Biochemist: What are the two sequences?

Structural biologist: The target is a YbgC/YbaW family acyl-CoA thioester hydrolase from Pseudomonadota: MDWDYPQPFILPVMPQAGDIDGLNHTNNAVYVRWCEQAGWAHSEGLGLSLDDYRRLDRAMAIRRGDYAYLLPTVEGEALSLATWLVGGDGKLTMERRFQLVRDSDGATVLRGRWELVCIEIGSGRPRRMPAAFLDTYMPVVVAAPTA

The starting design is an 80-residue minibinder: DKDYFSVALLGELNDFNRKLITERLVKYLKVPEEKVKKAFDNPPPDPKPPPPPDPDVTVYPLPGRDKDGKPVGYIIRVRN

The predicted pose of the binder on its target:
Amino acid sequence: MDWDYPQPFILPVMPQAGDIDGLNHTNNAVYVRWCEQAGWAHSEGLGLSLDDYRRLDRAMAIRRGDYAYLLPTVEGEALSLATWLVGGDGKLTMERRFQLVRDSDGATVLRGRWELVCIEIGSGRPRRMPAAFLDTYMPVVVAAPTA
Amino acid sequence: DKDYFSVALLGELNDFNRKLITERLVKYLKVPEEKVKKAFDNPPPDPKPPPPPDPDVTVYPLPGRDKDGKPVGYIIRVRN
């Protein structure tokens, strides 16, 4: 697998019959759902859960999501969805990247990018990241792509 | 420790889910089957002295719990 960055966090996914549109390809919305699942799983694997977000009244919200749909996929294909945190200002914002690879041939079928901003959950307003977020996320930021 | 990847198993660690994730790890992610089996058979429990060397494949639970008190998933960490 030629991953865009070192140290990927990988969520295995597979299009199911219910994910397929009338053109016999995976519906574009399904990829977005998988990216969101991967982001949640990554944060939980680092030690932050919904209980932590509620207690702190803070969350990293998607301010902008960009997706490049490079190749279609079909029901039953084994796919590997990688995600990384690739940037952050140490204060308010972070950047997350996604790469979805078809396991059979290593082809990249989708790339995604999120601009994340820390918000106060109750108000929805931007608020600086608490120490718990900085201590959890900043050490795993991958600064350089795979050469 | 900077040459690794992580794989998420979401759901219970039962025989069925273990078999599915093992097939993906072995066939597509090229992890040796014996190392996968060893990691699942010998997950790191509570700390024990001395702790084992950093193994090539480890499995550990996600911190979230479902309604029955079981982990919502697991991480399989693979050092290259």

Biochemist: And the site?

Structural biologist: The binder's first strand pairs with target P8 and I10. Its first helix lies against target P12, A78 and D103, and a loop reaches target E44. All structures and effects on binding here are computational judgements of a predicted interface, not measurements.

Biochemist: How would you classify the binder mutation R24V: affinity-enhancing, affinity-reducing or neutral?

Structural biologist: Strongly affinity-reducing, by prediction, so the starting design remains the reference. R24, in the first helix, rests on target P12 and A78, hydrogen-bonds to the L79 backbone and forms a salt bridge with D103. Valine gives no reliable pose, probably being too short to reach across.

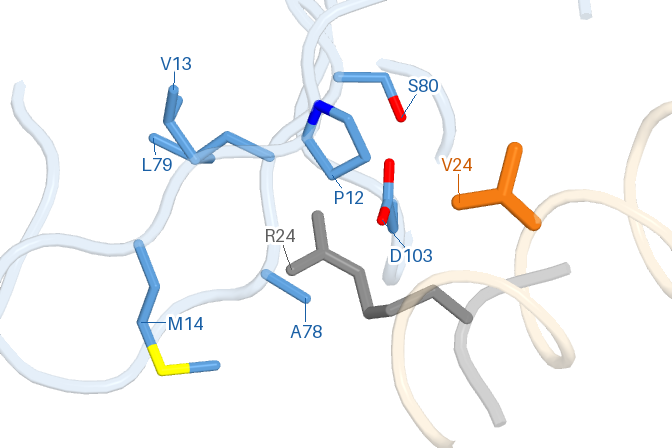
R24V near target P12, A78 and D103, with the old side chain gray, the new one orange and target residues blue. In every panel, a dashed line is a polar contact in that particular model; the text follows the consensus of the predictions, so the two can differ.

Biochemist: Is a candidate with V7A, A8V, L10Y and G64I worse than the reference?

Structural biologist: Yes, it is predicted to be far worse, with no dependable placement. The first three alter the strand lying along target F9 to P12, while loop residue G64 normally hydrogen-bonds to target E44. The blame cannot be apportioned.

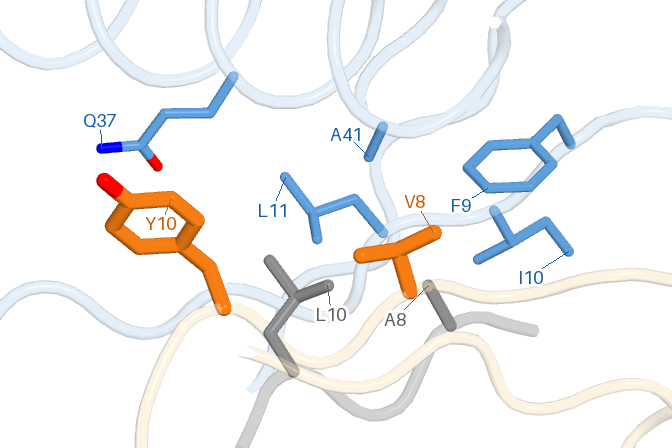
A8V and L10Y beside target F9, I10, L11 and A41.

Biochemist: What is your best estimate for D3H: does it strengthen, weaken or preserve binding?

Structural biologist: Preserves it, by this estimate, and the reference stays. D3, in the opening loop, only grazes target Q7, and histidine makes no lasting contact, so little seems at stake.

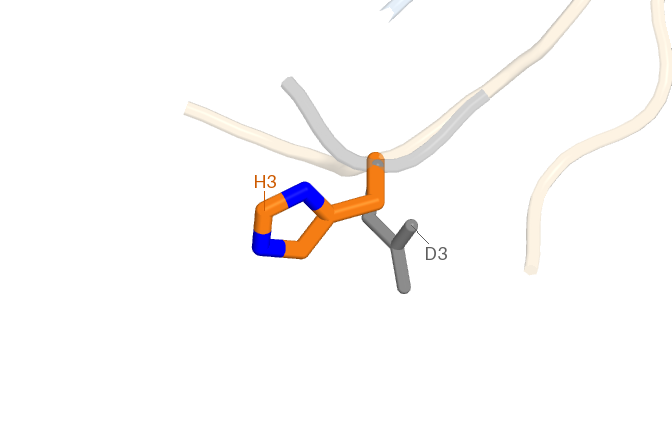
D3H, with no target residue close enough to draw.

Biochemist: Would R24Y make the binder better?

Structural biologist: Probably, yes, and it becomes the reference. Tyrosine gives up arginine's contacts with target A78, L79 and D103, but stays on P12 and hydrogen-bonds to S80. The salt bridge thus looks dispensable: a long side chain with a polar tip may be what valine lacks, and a ring suits stacking on proline.

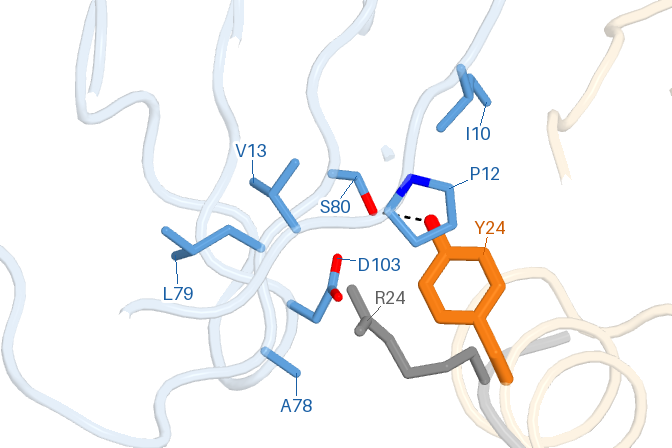
R24Y among target P12, S80 and D103.

Biochemist: Is the candidate with Y4V, S6E, P43A and G64L a stronger binder?

Structural biologist: No, it is predicted to be much weaker. V4 loses tyrosine's packing and backbone bond with target Q7, E6 keeps the strand pairing, and position 43 stays off the interface. L64 now meets target W40, as do binder L62 and V72, while contacts with target M1, I10 and A78 drop away. That suggests a shifted binder, with no single mutation clearly responsible.

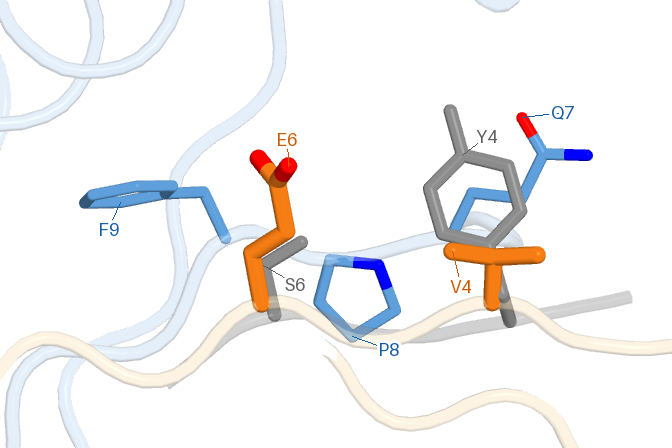
S6E and Y4V beside target Q7, P8 and F9.

Biochemist: How do you classify Y4F, A8V, I21M and Y60R together?

Structural biologist: Neutral in the prediction, so they are not kept. F4 still lies against target Q7, though without the backbone bond, and V8 adds contact with target L11 and A41. M21 brushes target P12 as isoleucine does, and R60 preserves tyrosine's hydrogen bond to the target G45 backbone. The swaps may be tolerated or may offset one another.

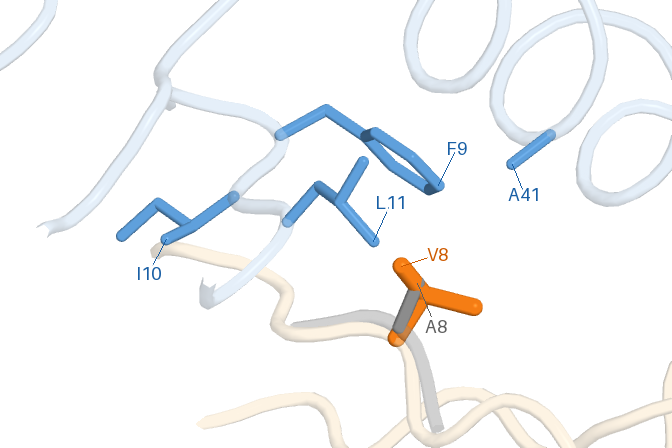
A8V among target F9, I10, L11 and A41.

Biochemist: Is L29K with L62A worse than the reference?

Structural biologist: No, it is predicted to be better, and both are carried forward. In the helix, position 29 trades packing on target M1 for a hydrogen bond to S80 and a salt bridge with D103. A62 still touches target E44, and binder P63 and V72 gain contacts with target G47 and E44 respectively. Either the charge pairing or a closer-fitting loop could explain it.

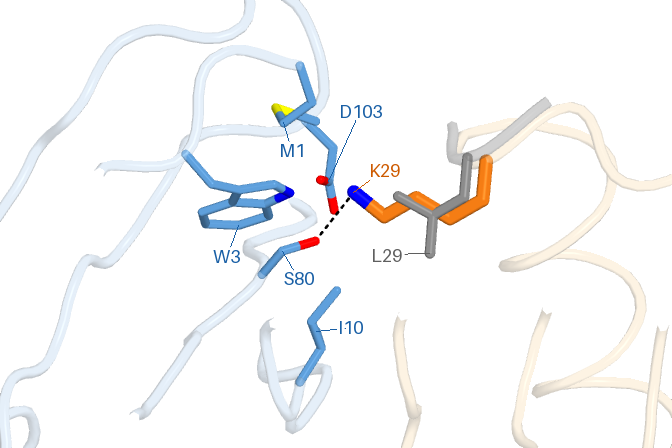
L29K near target M1, S80 and D103.

Biochemist: Do you estimate that S6Y with A62H strengthens, weakens or preserves binding?

Structural biologist: Weakens it greatly, by this estimate, leaving no trustworthy pose. S6 pairs with target P8 and I10 and lies against F9, while A62 sits on target E44. Either new ring might cause crowding.

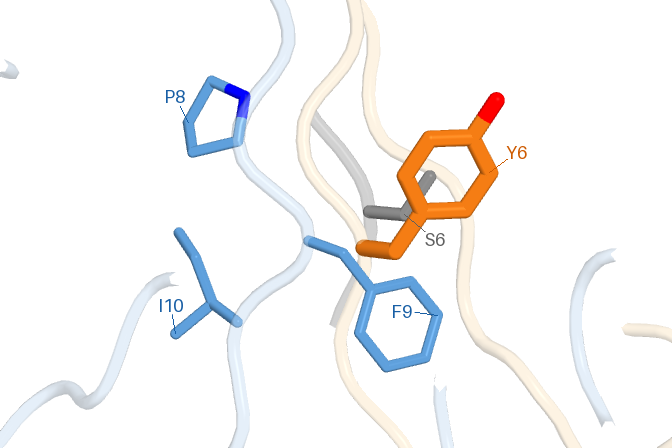
S6Y, laid onto the reference pose, beside target P8, F9 and I10.

Biochemist: Would Y4A improve the binder?

Structural biologist: Probably not; it looks worse. Alanine makes a backbone bond with target Q7 but loses the ring's packing there. Binder D1 replaces K2 in bonding to Q7, and binder V7 regains target I10. The loop seems to rearrange without making up the loss.

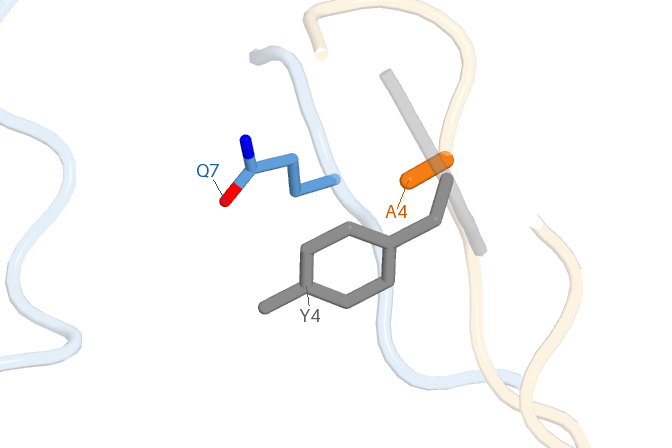
Y4A beside target Q7.

Biochemist: Is the S6W candidate a stronger binder?

Structural biologist: No, it is expected to be far weaker. Tryptophan keeps serine's contacts with target P8, F9 and I10, but binder Y60, on the second strand, loses its packing and hydrogen bond with target G45. The bulk may push that part of the binder away.

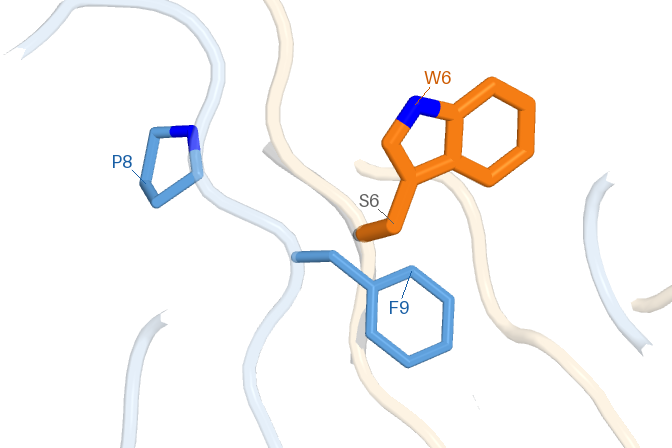
S6W beside target P8 and F9.

Biochemist: How would you classify Y4E, K29M, P50A and A62M combined?

Structural biologist: Affinity-enhancing, as modelled, and all four enter the reference. M62 reaches target A41 as well as E44, perhaps because its flexible nonpolar chain follows the helix surface. Otherwise the contacts hardly explain the gain. E4 only skims target Q7 and P8, M29 gives up the bonds to target S80 and D103, and position 50 stays clear. Binder K2 and V72 also lose contacts, and no mutation can take sole credit.

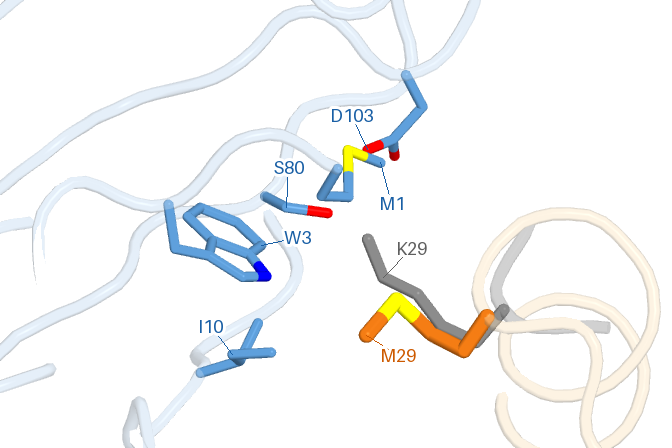
K29M near target M1, I10, S80 and D103.

Biochemist: Is A8K worse than the reference?

Structural biologist: Yes, far worse in the prediction, with no convincing pose. A8 rests on target F9 and pairs with the I10 backbone. Valine passes here in one combination, but a long, charged lysine probably cannot fit this nonpolar space.

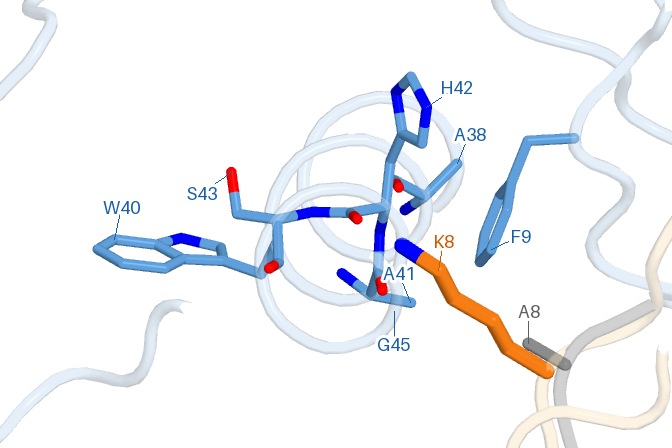
A8K, laid onto the reference pose, near target F9, A41 and H42.

Biochemist: What is your estimate for V7P with Y28D?

Structural biologist: They weaken binding sharply, by this estimate, and the pose becomes uncertain. V7 lies on target P12, and helix residue Y28 covers target A78 and D103. Proline can distort a strand, and aspartate would put like charges together, so either could be responsible.

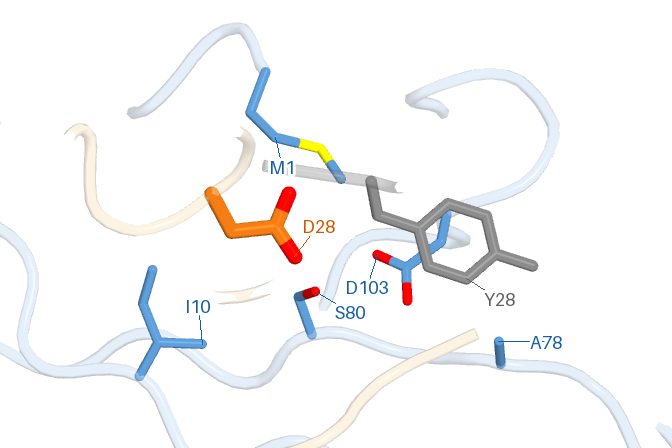
Y28D, laid onto the reference pose, near target A78, S80 and D103.

Biochemist: Would S6M with M62K make a better binder?

Structural biologist: Probably not; it looks far worse, with no reliable placement. Methionine adds bulk beside target F9, while lysine puts a charge where M62 meets target A41 and E44. Every larger residue tried at position 6 appears in a poor candidate, though only tryptophan is tested alone.

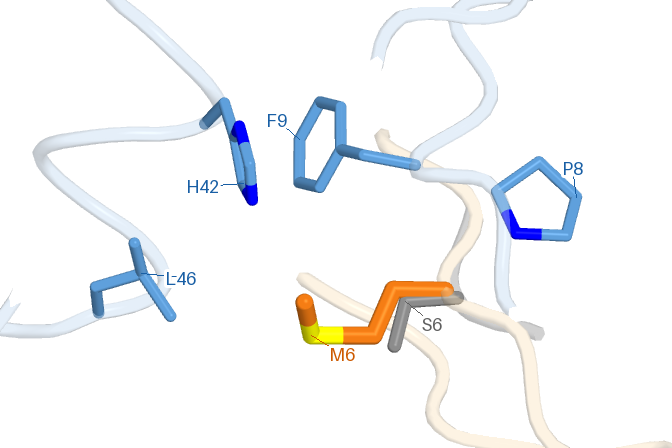
S6M near target P8, F9, H42 and L46.

Biochemist: Is V7A by itself a stronger binder?

Structural biologist: No, it is predicted to be far weaker, lacking a credible pose. Valine's branched side chain sits against target P12 and favors strand geometry. Alanine probably offers too little of either packing or strand support.

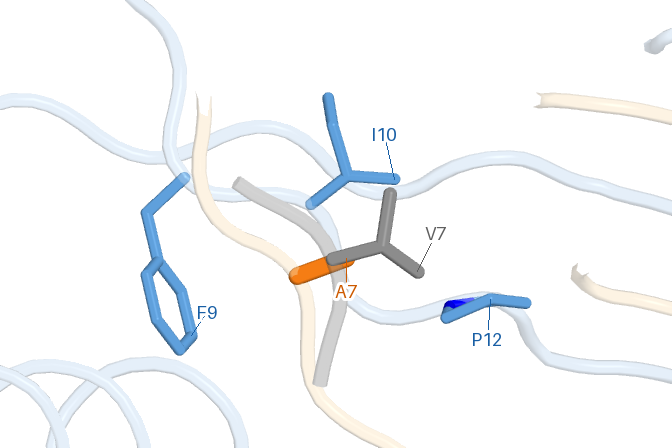
V7A beside target F9, I10 and P12.

Biochemist: Where would you class L10N?

Structural biologist: As strongly affinity-reducing, by prediction. Binder L10, on the first strand, nestles against target L11, whereas asparagine only grazes L11 and A41. A polar amide seems a poor substitute on this hydrophobic patch.

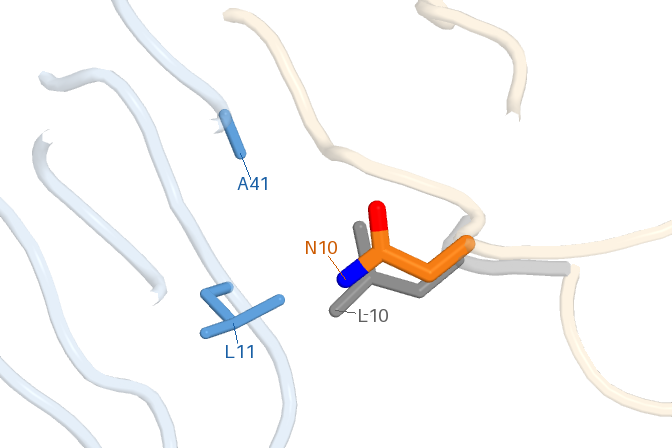
L10N beside target L11 and A41.

Biochemist: Is G64Y worse than the reference?

Structural biologist: Yes, it is predicted to be worse. Tyrosine keeps the backbone bond to target E44 and adds packing on S49, L50 and D51, so the contacts do not explain the decline. The loop may need glycine's conformational freedom.

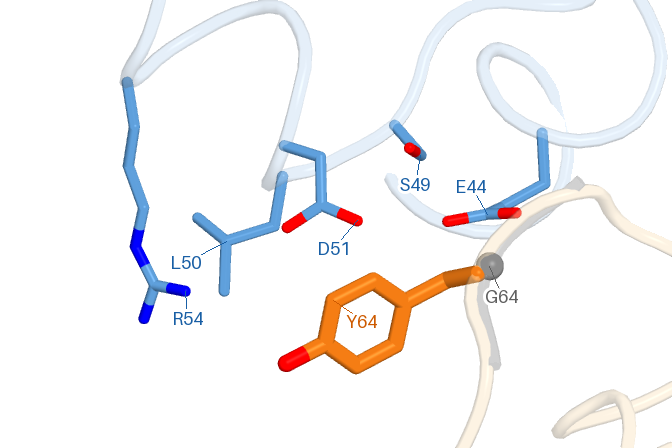
G64Y near target E44, S49, L50 and D51.

Biochemist: Do you expect L10R with V72A to strengthen, weaken or preserve binding?

Structural biologist: To weaken it greatly. R10 leaves target L11 for a salt bridge with E44, and A72 loses valine's faint touch on E44. Binder M62 also loses target A41, and G64 its bond to E44. As with asparagine, the missing hydrophobic contact is a plausible cause, though V72A may contribute.

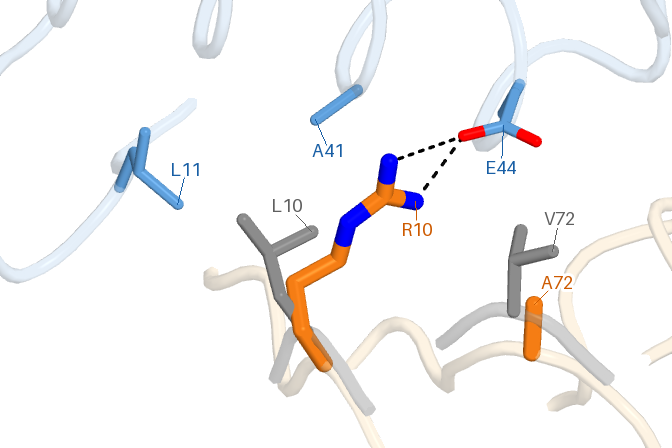
L10R and V72A near target L11, A41 and E44.

Biochemist: Which design comes out best overall?

Structural biologist: The one carrying Y4E, R24Y, L29M, P50A and L62M relative to the start. It has a confidently modelled interface and is predicted to bind far better: DKDEFSVALLGELNDFNRKLITEYLVKYMKVPEEKVKKAFDNPPPDPKPAPPPDPDVTVYPMPGRDKDGKPVGYIIRVRN

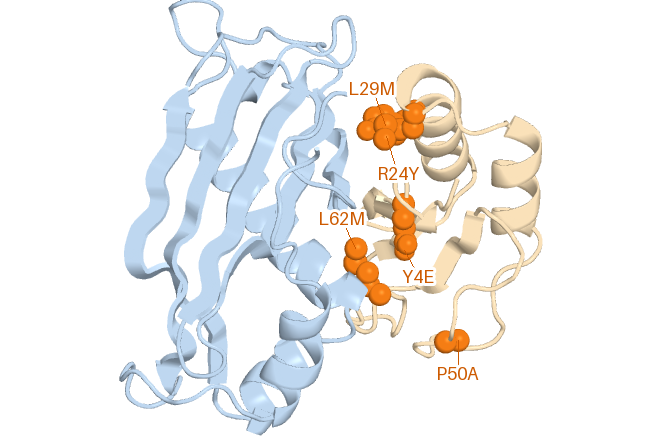
The final complex, with the target pale blue, the binder pale orange and side chains differing from the start as orange spheres.

Biochemist: So what does this target want from a binder?

Structural biologist: The predictions favor a strand paired with target P8 and I10, with small residues at binder positions 6 and 8 against target F9, valine at 7 on target P12, and leucine at 10 on target L11. In the helix they favor tyrosine at 24, reaching target P12 and S80. The best design also keeps Y28 over target A78 and D103, Y60 at target G45, and a loop with M62 and G64 against the target's E44 helix, although only the glycine is tested alone.

They disfavor bulk at binder position 6, lysine at 8, shortening 7 or 24, polar residues at 10, and replacing G64 with a large side chain. Salt bridges appear optional, and added contacts do not guarantee better predicted binding.